# Nanobody edits against a DUF3293 domain-containing protein

Target, a DUF3293 domain-containing protein from an Opitutae bacterium: MNREYFKTIFLIPKIPEFWPVEFAIITANNPMDVKLPDQENDLRNQKLFDKIRDKVFLNIVGSSPDRSHQEHSFALTCSIQEAIQIGEEFEQRAVFYVREGMLKLIECSSSKSQEMGSFEDRLLLG

Starting nanobody, numbered sequentially along the chain: EVQLLESGGGLVQPGGSLRLSCAASGRTSGIRRMAWFRQAPGKERELVSEIIKSGVINYADSVKGRFTISRDNSKNTLYLQMNSLKPEDTAVYYCNAQATVRLRVYEYWGQGTLVTVSS

Predicted starting complex, target first:
Amino acid sequence: MNREYFKTIFLIPKIPEFWPVEFAIITANNPMDVKLPDQENDLRNQKLFDKIRDKVFLNIVGSSPDRSHQEHSFALTCSIQEAIQIGEEFEQRAVFYVREGMLKLIECSSSKSQEMGSFEDRLLLG
Amino acid sequence: EVQLLESGGGLVQPGGSLRLSCAASGRTSGIRRMAWFRQAPGKERELVSEIIKSGVINYADSVKGRFTISRDNSKNTLYLQMNSLKPEDTAVYYCNAQATVRLRVYEYWGQGTLVTVSS
């Protein structure tokens, strides 16, 4: 698993009124970690948005700490099984999952998870 | 609640140096990011530099190599060492902090300190 996943911070555009109790953080950007042009990534994320538009979700950005790599993502209310299914559909190596404030990384192909500590420690505005 | 108080601004000639300080007080334990912003007359406020909780430091391209951000955790004080100052650095400099408590992000701003670089 790419060690850069473990350094991820999460950026929100504005303070949400509430957070789901449990949620996944999923992007359609850069399938299998292959960097795509921004326009192609936007189209992939539009397809993901269309799939989840009637569900409870928030916009969120997964970012490297130096902000040099950012992926527009969705904080989506769903089960772990749903998160893995969506991650696989959009060709993602892994998805993030948050339960009771604790963040973990879930490898889609194996369903194996690794703990990443407190979600709020990685949460910033913008 | 967090209060931020900047100091160290003033008038300096081009090529000179200034050191800004920002003392943070109040409920500081949740701070995840501190930053310096600046706003020149007629321009939008822009990020100058930041330190995030992991210790990673970022700089705006226009100040790299000239400005150094640092933090003294024992004093809850953020610093900005500004060297090789240019007239283009003239602005009000603002201290900013983001704190997260129970998944709520709070943003705090100081009142600003004026830096004037004039020949």

All structures and binding changes described here are computed predictions, not measurements.

## 1. V56S and T100V

With V56S and T100V, predicted affinity falls. Originally, V56 in CDR2 rests against target P65, while T100 in CDR3 touches target E120 and hydrogen-bonds to the backbone of L123. Serine offers less nonpolar surface and valine lacks threonine's hydroxyl. Either could matter, but the mutant has no reliable pose to inspect.

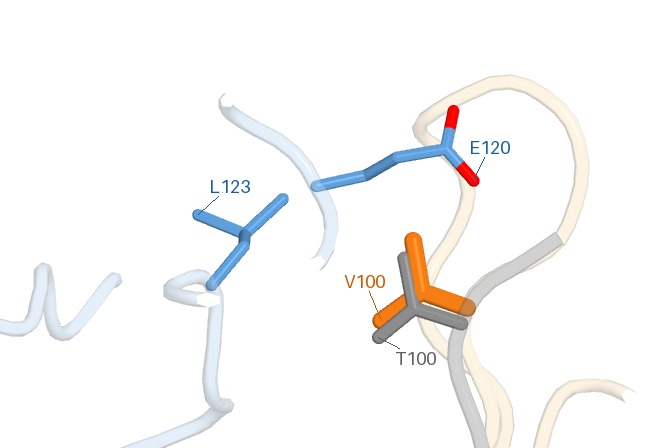
T100V near target E120 and L123, with the old side chain gray, the new one orange and target residues blue. In every panel, a dashed line is a polar contact in that particular model; the text follows the consensus of the predictions, so the two can differ.

## 2. R32K, S54R and N58D

Combining R32K, S54R and N58D lowers predicted affinity sharply. R32 in CDR1 forms salt bridges with target E120 and D121, S54 has no stable contact, and N58 hydrogen-bonds to the backbone of target P65 while touching D66. An aspartate there might repel D66, although the new arrangement is too uncertain to tell.

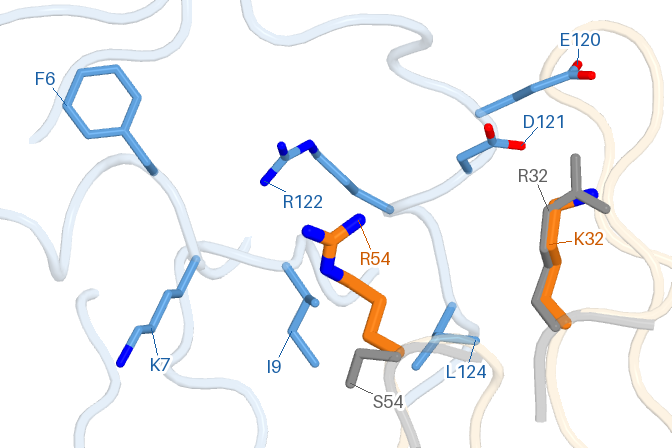
R32K and S54R with target E120, D121 and R122.

## 3. L103V and V105F

The CDR3 pair L103V and V105F brings a large fall in predicted affinity. L103 lies against target W19, F119 and E120, with backbone hydrogen bonds to W19 and E120, and V105 meets target L123 and L125. The mutant cannot be placed reliably. Both edits stay hydrophobic, which suggests that shape matters here.

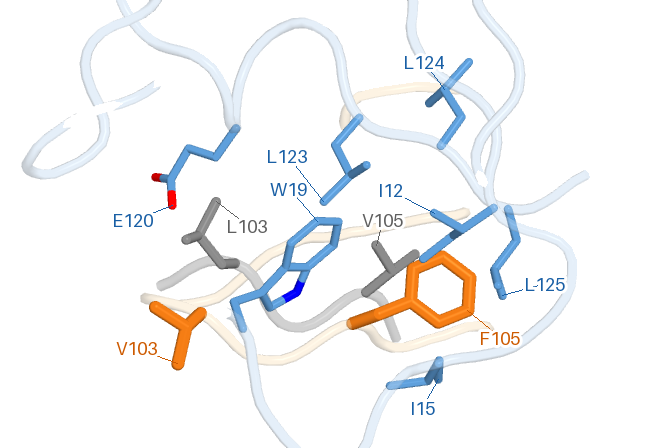
L103V and V105F, laid onto the earlier design's pose, near target W19, L123 and L125.

## 4. K53W

Predicted affinity rises with K53W. The CDR2 lysine's salt bridge to target D121 gives way to a tryptophan lying against both D121 and R122. Its broad ring plausibly gains more by covering this part of the helix than the exposed charge pair provides. T100 loses its hydrogen bond to target L123, yet the mutant becomes the best design so far.

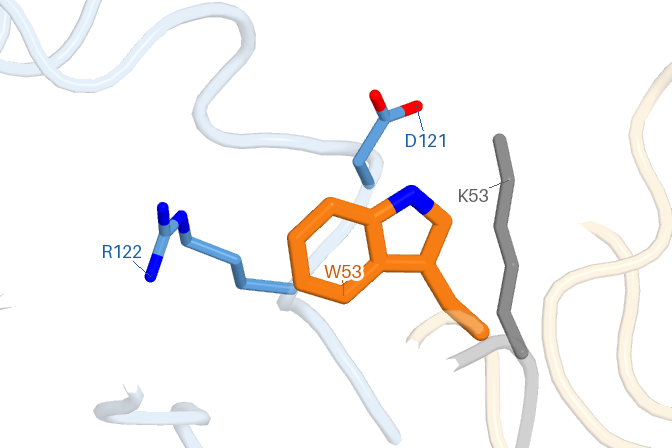
K53W beside target D121 and R122.

## 5. S54L and V105R

Adding S54L and V105R makes predicted affinity fall steeply, with no dependable pose. S54 has no lasting contact to lose, whereas V105 sits against target L123 and L125. Placing a charge among those leucines is a possible cause, though the edits are not separated.

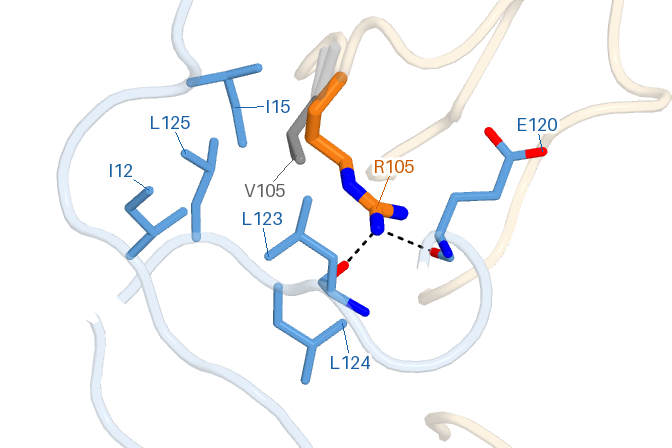
V105R near target I12, I15, L123 and L125.

## 6. W53D and S54R

For W53D with S54R, predicted affinity falls. Where tryptophan covers target D121 and R122, aspartate only grazes D121, and the new R54 brings a positive charge close to R122. Binder I52 also loses target I9 and P65. Lost surface and repulsion probably outweigh the return of the hydrogen bond from T100 to target L123.

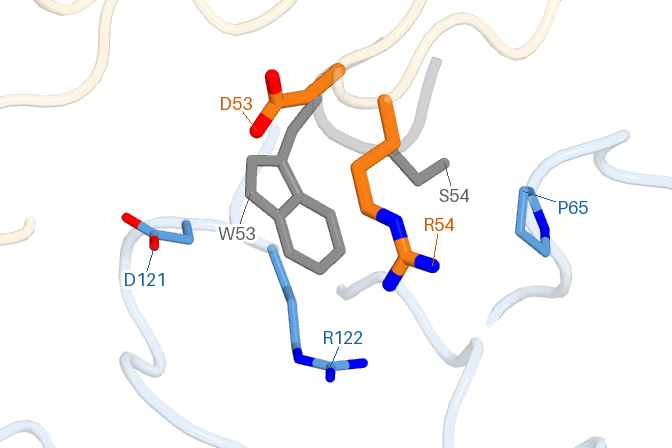
W53D and S54R with target P65, D121 and R122.

## 7. T100K and V105P

A large drop in predicted affinity follows T100K and V105P. The old residues touch target E120 and the L123/L125 pair, respectively, and the new contacts cannot be assigned. Lysine may be too long for its site, and proline may distort CDR3.

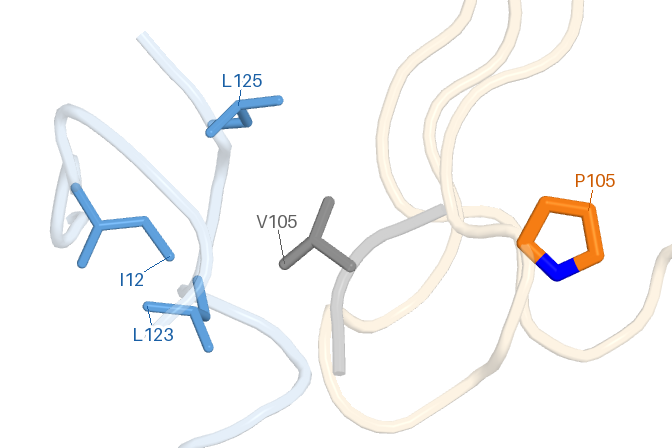
V105P, laid onto the earlier design's pose, near target I12, L123 and L125.

## 8. E50Q, S54D and N58L

Together, E50Q, S54D and N58L greatly reduce predicted affinity and leave the pose uncertain. Glutamine cannot keep the salt bridge from E50 to target R67, and leucine cannot reproduce the side-chain hydrogen bond from N58 to target P65. Losing both polar links to this loop could explain the result, although S54D may contribute.

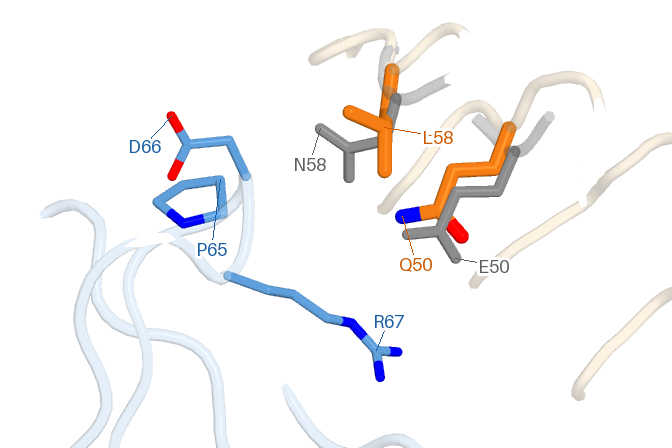
N58L and E50Q beside target P65, D66 and R67.

## 9. W53Y, Q98T and L103Y

Predicted affinity falls heavily for W53Y, Q98T and L103Y. These edits shrink the ring against target D121 and R122, shorten the residue that hydrogen-bonds to the target L125 backbone, and enlarge the one beside target W19 and F119. Without a trustworthy pose, none can be singled out.

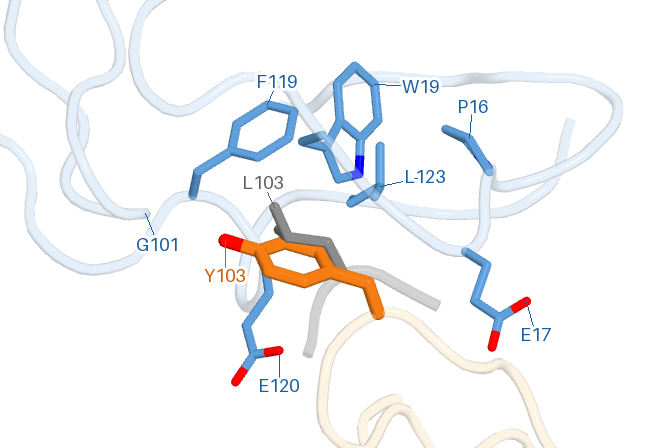
L103Y near target W19, F119 and E120.

## 10. W53G and V56I

The mutant carrying W53G and V56I shows a large fall in predicted affinity and no settled pose. Isoleucine only slightly enlarges the residue against target P65, while glycine removes the whole side chain covering target D121 and R122. That removal seems the likelier cause.

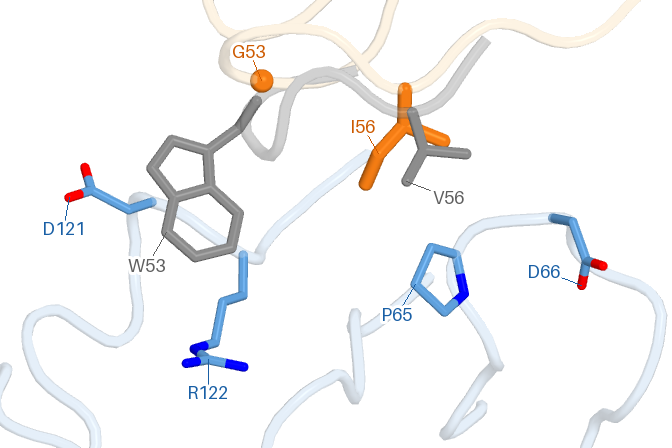
W53G and V56I with target P65, D66, D121 and R122.

## 11. T100L

T100L alone sends predicted affinity down sharply. Threonine touches target E120, and the leucine mutant cannot be positioned with confidence. Alongside the valine and lysine mutants, this suggests that a compact polar residue best suits the space beside the target's E120 and L123 backbone.

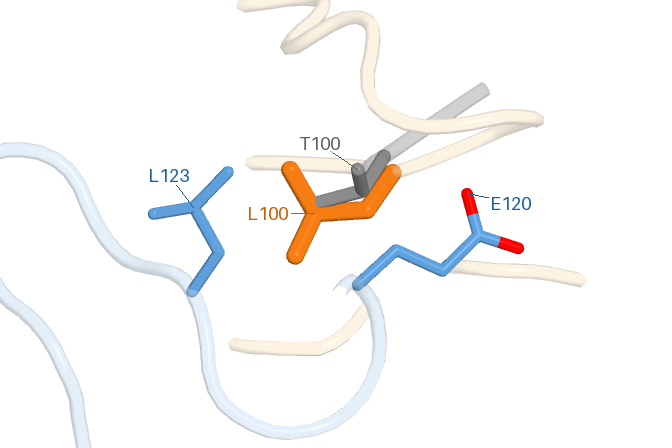
T100L beside target E120 and L123.

## 12. S54D, V56I and N58S

With S54D, V56I and N58S, predicted affinity falls. Position 54 still makes no stable contact, and I56 meets target P65 as valine does. The clear difference is at 58, where serine loses both the hydrogen bond to the P65 backbone and the contact with target D66, probably because it is too short.

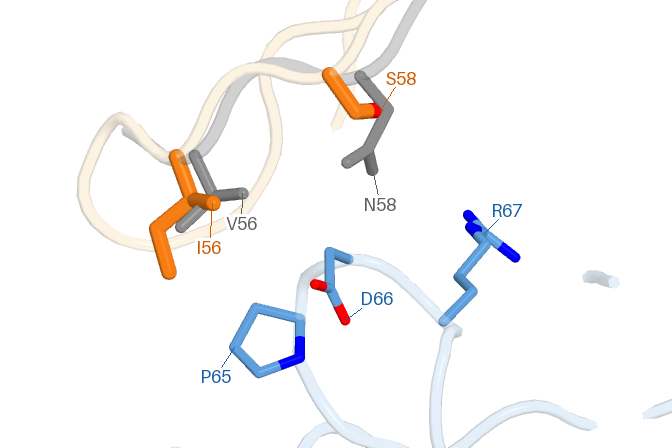
N58S and V56I near target P65, D66 and R67.

## 13. I52V

The CDR2 edit I52V lowers predicted affinity. Isoleucine reaches target I9 and P65, whereas valine loses I9 and only brushes P65 and L124. A single extra carbon appears to matter for filling this nonpolar gap.

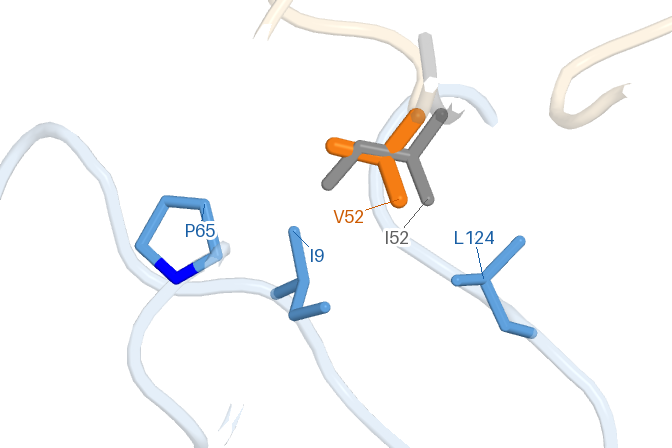
I52V among target I9, P65 and L124.

## 14. R32V and T100N

R32V and T100N raise predicted affinity, giving a new best design so far. Valine gives up arginine's salt bridge to target D121 and its contact with E120, and instead sits against D121 and L124. N100 keeps threonine's contact with target E120 and adds hydrogen bonds to the E120 and L123 backbones, a role well suited to its amide.

Nearby, binder Q98 gains a hydrogen bond to the target L123 backbone and a contact with L124, while V105 shifts from target L123 toward I15. The richer hydrogen-bond network may explain the rise, but neither edit is tested alone.

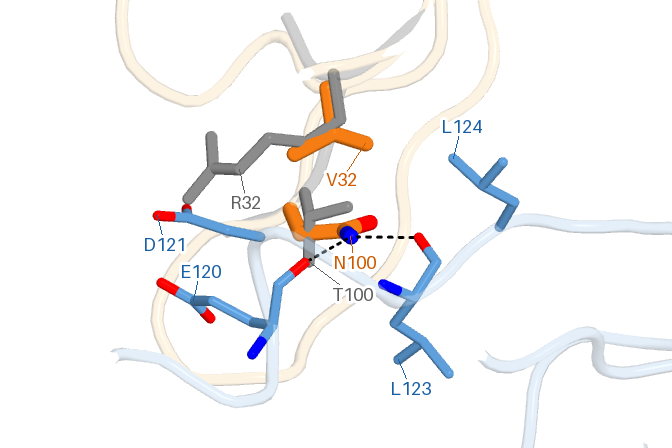
R32V and T100N with target E120, D121, L123 and L124.

## 15. V56W, R102N and E107Q

Predicted affinity rises with V56W, R102N and E107Q, and all three are kept. W56 extends valine's contact with target P65 to D66. In CDR3, N102 retains arginine's main-chain hydrogen bond to target E120, and Q107 touches target L125 as glutamate does. Binder Q98 and V105 no longer rest against L125. Wider coverage of the target loop is a plausible source of the gain, though the two charge removals may also contribute.

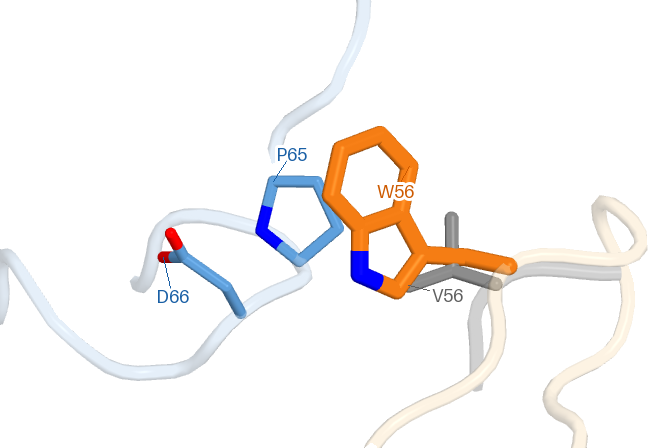
V56W beside target P65 and D66.

## The final design

The overall best design carries R32V, K53W, V56W, T100N, R102N and E107Q. Its modelled interface is confident, and its predicted affinity is far above that of the start.

Final sequence: EVQLLESGGGLVQPGGSLRLSCAASGRTSGIVRMAWFRQAPGKERELVSEIIWSGWINYADSVKGRFTISRDNSKNTLYLQMNSLKPEDTAVYYCNAQANVNLRVYQYWGQGTLVTVSS

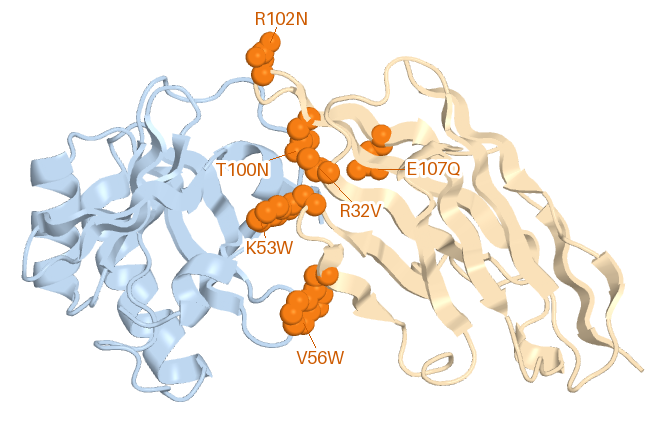
The final complex, with the target pale blue, the binder pale orange and side chains that differ from the start as orange spheres.

## What this target wants from a binder

Along target residues 119–125, the predictions favor surface coverage and hydrogen bonds to the backbone. Tryptophan at binder position 53 outperforms a lysine salt bridge, and valine at 32 can replace arginine when paired with N100. The amides of Q98 and N100 bond to the target's main chain, while L103 fits against target W19 and F119.

At the target's P65–R67 loop, the favored design uses I52 to span target I9 and P65, a broad ring at 56, asparagine at 58 for the P65 backbone, and E50 opposite R67.

The predictions argue most directly against shortening I52 or placing leucine at 100. With less certainty, since these edits come in combinations, they also disfavor small residues at 53, arginine at 54 near target R122, removing the charge of E50, and replacing N58, L103 or V105.